Designing a minibinder against a DUF1273 domain-containing protein

The target is a DUF1273 domain-containing protein from Eubacteriales.

Target sequence: MLCFFIGHRNATTQLMPRLESAIKKHICDYNVTDFVVGQYGAFDRMAARAVINAKKIYPGISLSILLPYHPAERKVYAPEGYDSTFYPPGMENVPHRFAISRANKYMIMHCDYLMAYAWQPGSNSKHLVEFARRHNIITTQLAKEQELLNAKA

Starting binder sequence: MIKEMFKKMRELINKIDSANLEELEKARKEFYKVADKLFDILLDKGVKNDKLAEKYNRMAQEVMDLRDEYKEKFHKKRREELIKEWKEKNQ

Predicted starting complex, target first:
């Protein structure tokens, strides 16, 4: 089972305990073994850290970094704790300004589970989660009720 | 230590414009190593200290902003240096 992450680049550190608990549940209850994360913003970095911490406890967990650009065009950096990189198929003719969005949409459509922190109206992350829900992707929203209520105001 | 790590990140950003391809690659590895470590320190402090959490969140966001600035400058400079190298080999 594969889990992908979408969340706000301004995610706060207080999210970390909820994120770690949700990752544990996906490993233990949903049989997730493969996690794919983007390279943008605080949520992606926190998700990567949480998976790296989980790998110390749960054997057979892998973490891949999503590449929106071809590795030959942009040299690959694999920081400590990542197992591999993933460049989606069909990206060769995508204009660079759309590459991140197309790569994210590919991962949403091909993951078993989506873990999201995307509650701010008009944000790209919110639009991607709405895309996921329209396509019946099983999604865990990490936003608290209060955050969601503030977004409706 | 936090202040010194931010200073190191800014120094590495400022050195991009004068770097060759070899220097760019070595500096990139150092930059992300420092950036990742600094973010992890701020993350841990923000989780453990509710009273100062907003301060640490702002600092963690600054690390992410510096990572974005580095990324944009690095790729622009690397492209320029690759073109320069190609021209030198094809003269």
């Amino acid at each position: 089972m594969l889990c992908f992450f979408i969340g706000h680049r301004n995610a706060t550190t207080q999210l970390m305990p909820r994120l770690e608990s949700a990752i544990k549940k996906h490993i233990c209850d949903y049989n997730v073994t493969d996690f794919v994360v983007g390279q943008y913003g605080a949520f992606d970095r926190m998700a990567a850290r949480a998976v790296i911490n989980a790998k110390k406890i749960y054997p057979g967990i892998s973490l891949s970094i999503l590449l929106p650009y071809h590795p030959a065009e942009r040299k690959v950096y694999a920081p400590e704790g990542y197992d591999s990189t993933f460049y989606p198929p069909g990206m060769e003719n995508v204009p660079h300004r759309f590459a991140i969005s197309r790569a994210n949409k590919y991962m949403i459509m091909h993951c078993d589970y989506l873990m999201a922190y995307a509650w701010q109206p008009g944000s790209n992350s919110k639009h991607l989660v709405e895309f996921a829900r329209r396509h019946n992707i099983i999604t865990t929203q990490l936003a608290k009720e209060q955050e969601l209520l503030n977004a409706k105001a | 230590m936090i202040k010194e790590m931010f200073k190191k990140m800014r120094e590495l950003i400022n050195k991009i414009d004068s770097a060759n391809l070899e220097e760019l690659e070595k500096a990139r590895k150092e930059f992300y190593k420092v950036a990742d470590k600094l973010f992890d320190i701020l993350l841990d402090k923000g989780v453990k200290n509710d009273k100062l959490a907003e301060k640490y969140n702002r600092m963690a966001q600054e690390v992410m902003d510096l990572r974005d600035e580095y990324k944009e400058k690095f790729h622009k400079k690397r492209r320029e240096e690759l073109i320069k190298e190609w021209k030198e080999k094809n003269q």

Every structure and outcome here is a computational prediction, judged at the binding interface, and none is a measurement.

Mutant 1. We begin by changing the binder's alanine 53 to isoleucine, and the result falls far below the starting design in silico. Ala53, in helix 3, only grazes the target's Gln14. With isoleucine there, no reliable complex is predicted, so perhaps a bulky, branched side chain has too little room. The starting design remains our template, meaning the best design so far, on which the next mutant is built.

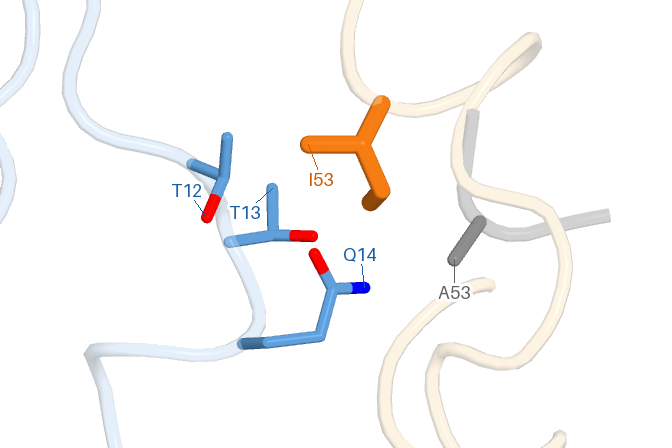
Alanine 53 to isoleucine, overlaid on the earlier pose near target Thr12, Thr13 and Gln14, with the old side chain gray, the new one orange and target residues blue. In every panel, a dashed line is a polar contact in that particular model; the discussion ignores those that don't recur across predictions.

Mutant 2. Next we take phenylalanine 39 to tryptophan, valine 47 to histidine and aspartate 68 to tryptophan. The predicted effect is negative. In helix 2, Trp39 keeps the target's Ala42 and Arg45 but loses Met46, while His47 still meets Thr13 and Met16. In helix 3, Trp68 gives up a salt bridge to the target's Arg9 and rests against Tyr40. The binder's Asp65 and Asp40 lose salt bridges too, so poorer charge pairing may contribute. We keep the template.

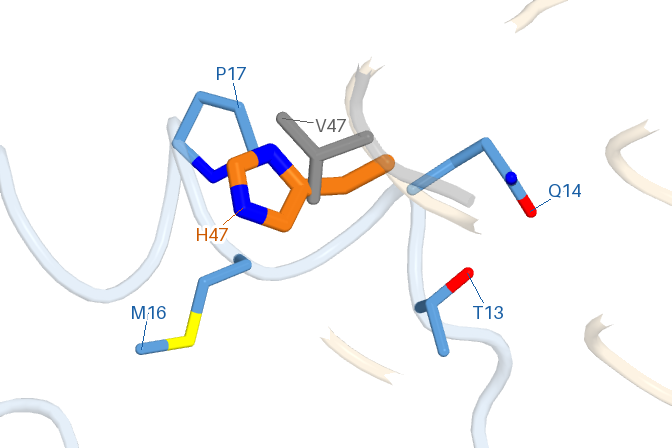
Valine 47 to histidine, with target Thr13, Gln14, Met16 and Pro17.

Mutant 3. Here glutamate 25 goes to lysine, arginine 28 to glutamate and aspartate 40 to glutamate, all in helix 2. This mutant underperforms in silico. Lys25 loses contact with the target's Lys75, as like charges might, and residue 28 moves from the target's Tyr77 to Lys75. Where Asp40 paired with both Arg45 and Arg49 of the target, the longer Glu40 pairs only with Arg49. We cannot separate these effects, and none of the replacements is kept.

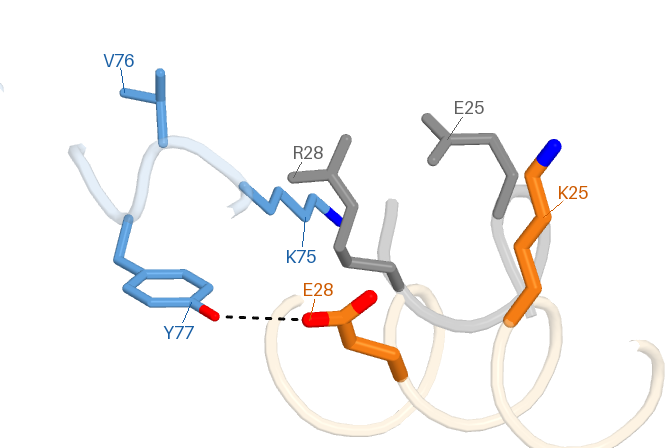
Arginine 28 to glutamate and glutamate 25 to lysine, with target Lys75, Val76 and Tyr77.

Mutant 4. Changing lysine 33 to glutamate and aspartate 68 to glutamine has a negative predicted effect. Glu33, in helix 2, gains a contact with the target's Tyr77 that the lysine lacked. Neutral Gln68, however, cannot form the salt bridge to the target's Arg9 and has no lasting contact. Both mutants that remove this acid fare worse, which suggests that the charge matters, although neither tests it alone. The template stands.

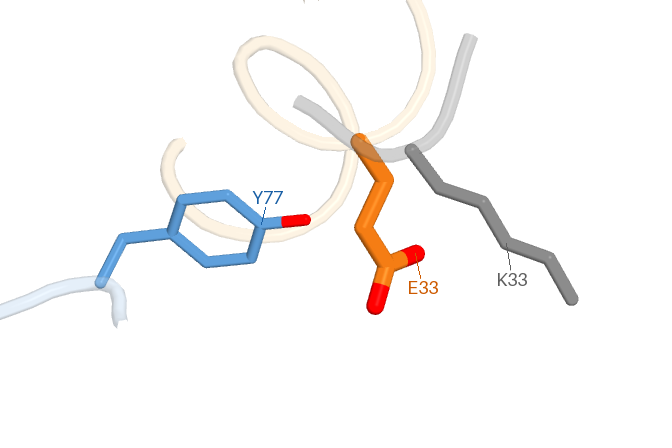
Lysine 33 to glutamate, beside target Tyr77.

Mutant 5. Now we change methionine 64 to glutamate, and the mutant outperforms the template in silico. Met64, in helix 3, lay against the target's Gly41 and Ala42. Glutamate keeps Gly41 and reaches Arg45, forming a salt bridge, while the binder's Asp36 and Asp40 give up theirs to that arginine. The binder's Arg67 now also leans on Arg45, and its Gln61 hydrogen bonds to the backbone of the target's Arg9. It seems that Arg45 is better served by an acid on helix 3. Glu64 enters the template.

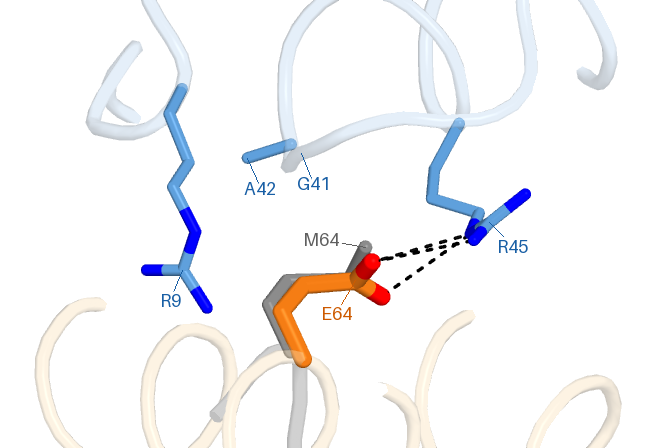
Methionine 64 to glutamate, with target Arg9, Gly41, Ala42 and Arg45.

Mutant 6. With glutamate 25 to aspartate, tyrosine 32 to histidine and leucine 82 to lysine, the design underperforms in silico. In helix 2, Asp25 preserves the template's salt bridge to the target's Lys75, and His32 still touches Tyr77. Residue 82, in helix 3, has no steady contact before or after. The binder's Arg28 slips off Lys75 and Gln61 loses its backbone hydrogen bond, but the contacts at the replaced positions do not explain the decline. The template is unchanged.

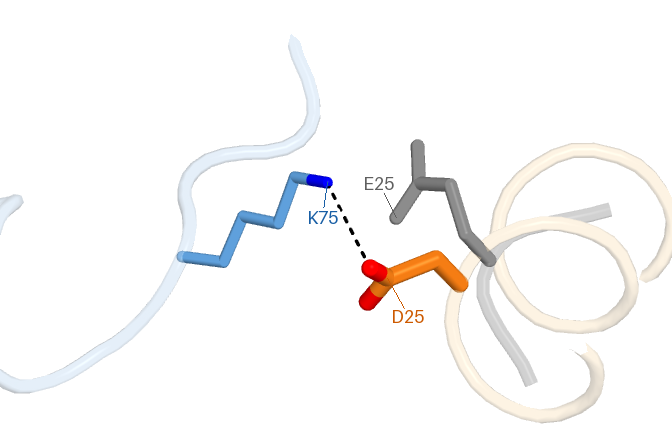
Glutamate 25 to aspartate, beside target Lys75.

Mutant 7. We turn to phenylalanine 39 to leucine with asparagine 57 to threonine. The predicted effect is strongly negative, and no dependable binding arrangement emerges. In the template, Phe39 covers the target's Ala42, Arg45 and Met46, and Asn57, in helix 3, hydrogen bonds to Thr13 and Gln14. Leucine may cover too little of that patch, or the shorter threonine may miss those polar partners. Either could be responsible, and both are dropped.

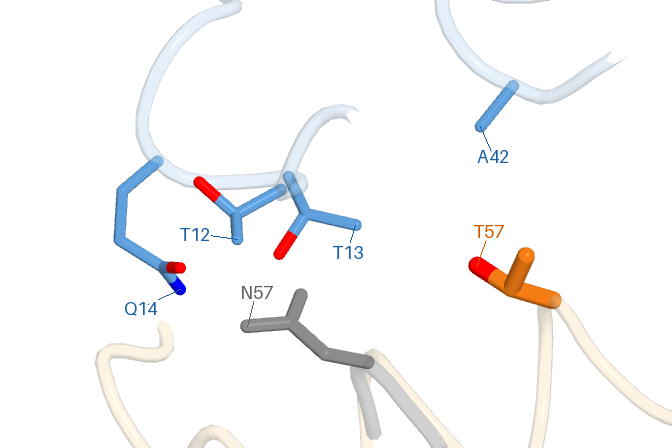
Asparagine 57 to threonine, overlaid on the earlier pose with target Thr12, Thr13, Gln14 and Ala42.

Mutant 8. Glutamate 25 to aspartate returns, now with tyrosine 32 to phenylalanine, and the pair underperforms badly in silico. The prediction yields no trustworthy complex. In the template, these residues meet the target's Lys75 and Tyr77, respectively. Since Asp25 could still pair with Lys75 in mutant 6, suspicion falls on the loss of the Tyr32 hydroxyl. Yet that hydroxyl has no evident hydrogen bond to the target, so the cause is uncertain. We stay with the template.

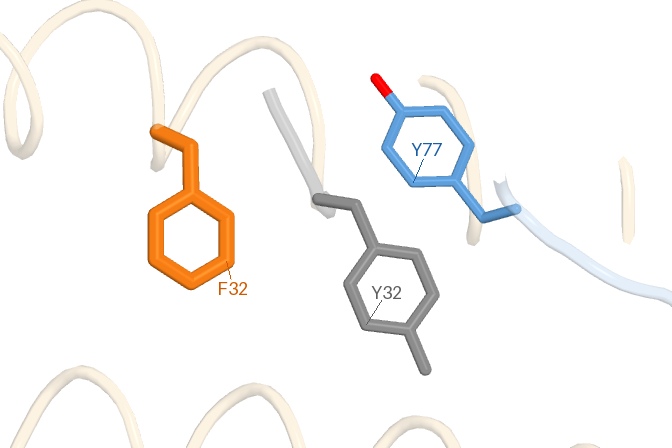
Tyrosine 32 to phenylalanine, overlaid on the earlier pose beside target Tyr77.

Mutant 9. For arginine 67 to lysine, on its own, the predicted effect is sharply negative. Arg67, in helix 3, lies against the target's Arg45 despite their shared charge, and with lysine the binder finds no convincing placement. Flat guanidinium groups can stack on one another, particularly with an acid such as the binder's Glu64 nearby. Lysine may keep the repulsion while losing that fit. Arg67 stays.

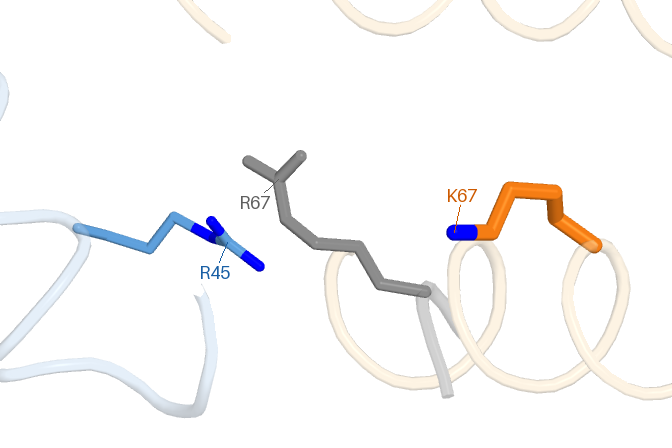
Arginine 67 to lysine, overlaid on the earlier pose beside target Arg45.

Mutant 10. This time arginine 28 goes to glutamate, aspartate 50 to lysine and asparagine 57 to aspartate. Together they outperform the template in silico. Glu28 settles against the target's Tyr77, removing a positive charge from beside Lys75. Lys50, in the loop between helices 2 and 3, only brushes the target's Gln14. Asp57 loses the hydrogen bond to Gln14 but keeps those to the side chain and backbone of Thr13. Elsewhere, the binder's Lys29 reaches Tyr77 and its Glu72 pairs with Arg74. Relief of repulsion is plausible, but Glu28 also appeared in the poorer mutant 3, and no replacement earns sole credit. All three join the template.

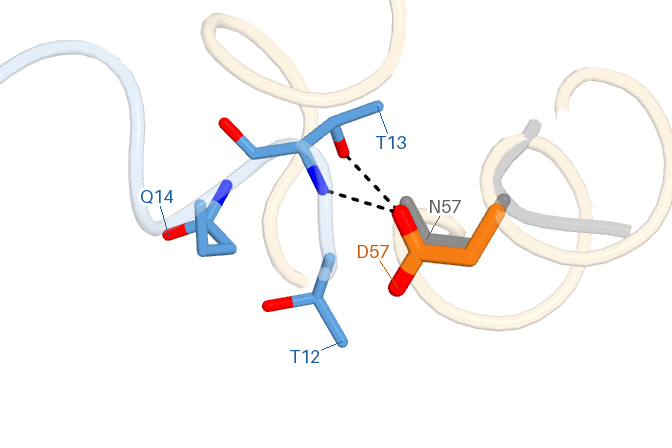
Asparagine 57 to aspartate, with target Thr12, Thr13 and Gln14.

Mutant 11. We try glutamate 28 to glutamine with histidine 75 to tyrosine, and the predicted effect is about neutral. Gln28 lets go of the target's Tyr77, while Tyr75, in helix 3, rests on the target's Arg74 as histidine did. The binder's Val47 regains Thr13, and its Glu72 loses the salt bridge to Arg74. These peripheral positions may be tolerant, or the changes may cancel. The template stays as it is.

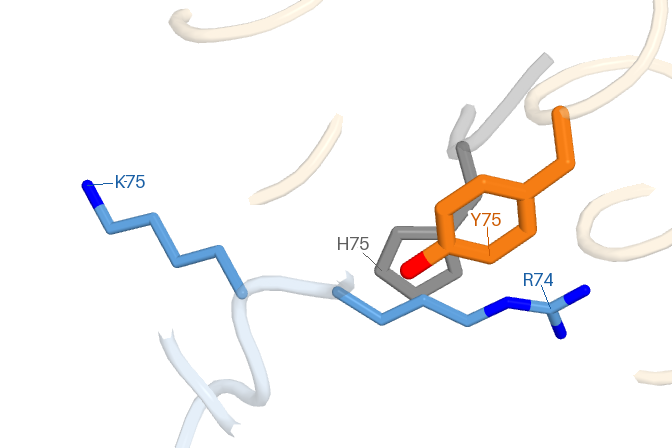
Histidine 75 to tyrosine, with target Arg74 and Lys75.

Mutant 12. Taking lysine 33 to glutamine, glutamate 64 to serine and glutamate 72 to methionine, we see a large negative predicted effect. Residue 33 loses only a faint touch on the target's Tyr77. Small, neutral Ser64 gives up the salt bridge to Arg45 and scarcely reaches the target, and Met72 gives up the one to Arg74. Removing these helix 3 acids from a basic surface is the likely cost, in keeping with mutant 5. Nothing is carried forward.

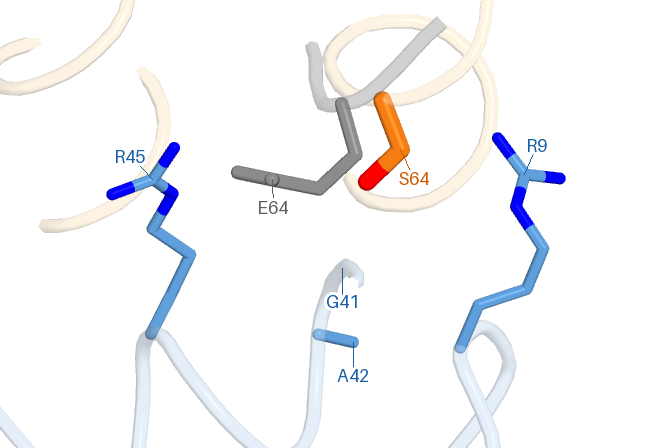
Glutamate 64 to serine, with target Arg9, Gly41, Ala42 and Arg45.

Mutant 13. Phenylalanine 39 to tryptophan, now alone, underperforms in silico. As in mutant 2, the larger ring keeps the target's Ala42 and Arg45 but loses Met46. The binder's Asp40 and Glu64 also sit less closely against Arg49 and Arg45, respectively. We can infer that this patch rewards the shape of phenylalanine more than added hydrophobic bulk, and Phe39 is retained.

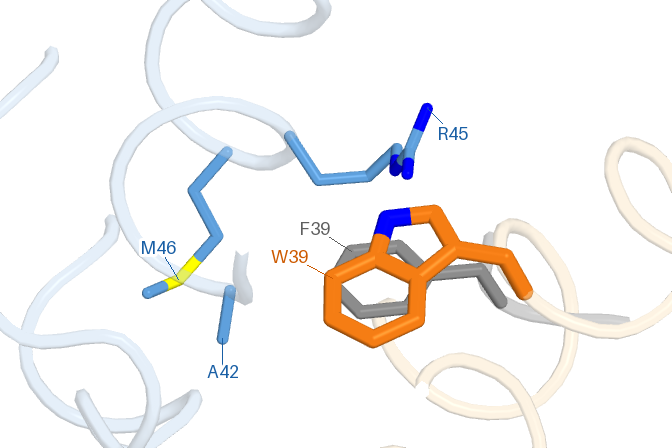
Phenylalanine 39 to tryptophan, with target Ala42, Arg45 and Met46.

Mutant 14. We change lysine 50 to alanine and lysine 71 to arginine. The predicted effect is positive. Ala50 just skims the target's Gln14, as the lysine did. Arg71, in helix 3, keeps the contact with the target's Tyr40 and adds a hydrogen bond to the backbone of Gln39, although it approaches the like-charged Arg45. The binder's Asp57 also gains a hydrogen bond to Thr12. Arginine's reach and extra donors offer a likely explanation, but Ala50 may contribute. Both go into the template.

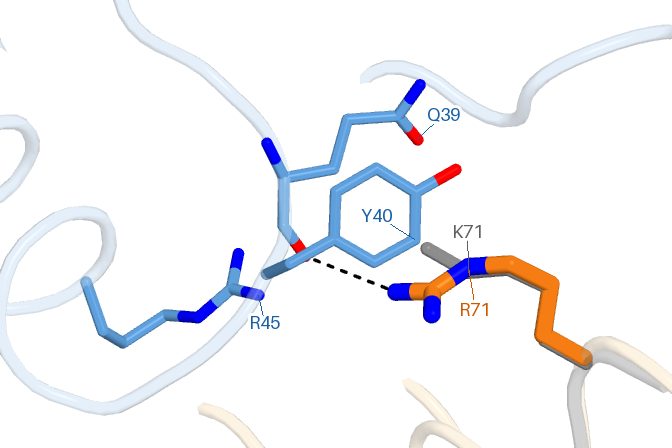
Lysine 71 to arginine, with target Gln39, Tyr40 and Arg45.

Mutant 15. The combination of glutamate 64 to methionine, arginine 71 to glycine and histidine 75 to glutamine underperforms in silico. Met64 returns to the target's Gly41 and Ala42, and Arg45 pairs with the binder's Asp36 again, losing Glu64 and Arg67. Gly71 loses the contacts with Gln39 and Tyr40, and glycine may also loosen the helix. Gln75 stays on Arg74 and adds a hydrogen bond to the backbone of the target's Lys75, apparently too little to compensate. We keep the template.

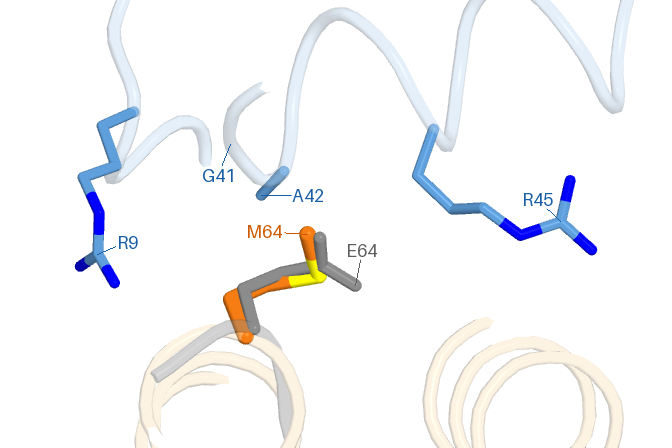
Glutamate 64 to methionine, with target Arg9, Gly41, Ala42 and Arg45.

Mutant 16. With glutamate 64 to lysine and arginine 71 to glycine, the predicted effect is severely negative, and no credible complex forms. Lysine would put a positive charge where glutamate paired with the target's Arg45, while glycine removes the side chain that met Gln39 and Tyr40. Mutant 15 also carried Gly71 and suffered less, which points toward charge repulsion, though the two differ at position 75 as well. Neither replacement is adopted.

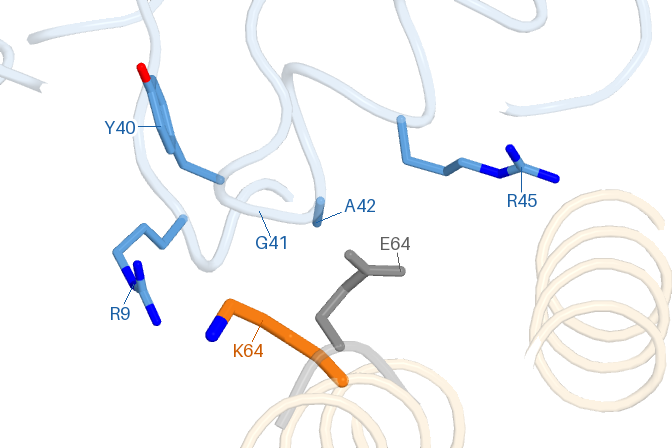
Glutamate 64 to lysine, with target Arg9, Tyr40, Gly41, Ala42 and Arg45.

The best design overall is mutant 14, which carries Glu28, Ala50, Asp57, Glu64 and Arg71. It far outperforms the starting design in silico, and its interface is predicted with confidence.

Final binder sequence: MIKEMFKKMRELINKIDSANLEELEKAEKEFYKVADKLFDILLDKGVKNAKLAEKYDRMAQEVEDLRDEYREKFHKKRREELIKEWKEKNQ

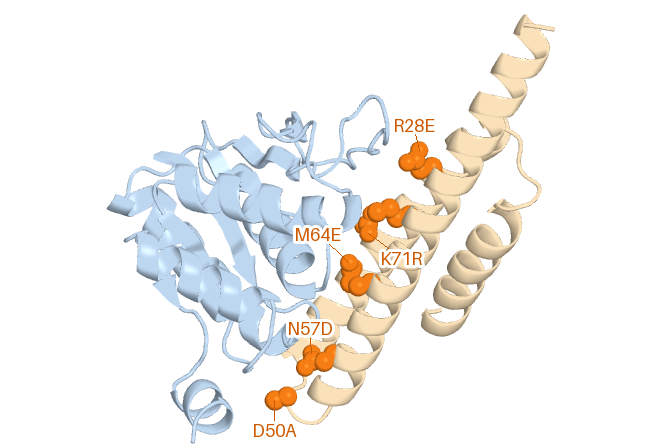
The final complex, with the target pale blue, the binder pale orange and the side chains that differ from the start as orange spheres.

So what does this target want? The predictions favor a hydrophobic center on binder helix 2, with Phe39 on the target's Ala42, Arg45 and Met46, and Leu43 and Val47 near Met16. Around it, they favor acids facing the target's arginines: Glu64 for Arg45, Asp65 and Asp68 for Arg9, Asp40 for Arg49 and Glu72 for Arg74. Of these, only Glu64 is tested alone.

The predictions also favor arginine at binder positions 67 and 71, beside the target's Arg45 and Tyr40, a hydrogen-bond acceptor such as aspartate at 57 for Thr12 and Thr13, and a small residue at 53 against Gln14. More tentatively, they favor keeping tyrosine at 32 against the target's Tyr77. They argue against tryptophan at 39, isoleucine at 53, lysine at 67, glycine at 71, and removing or reversing the negative charge at 64 or removing it at 68.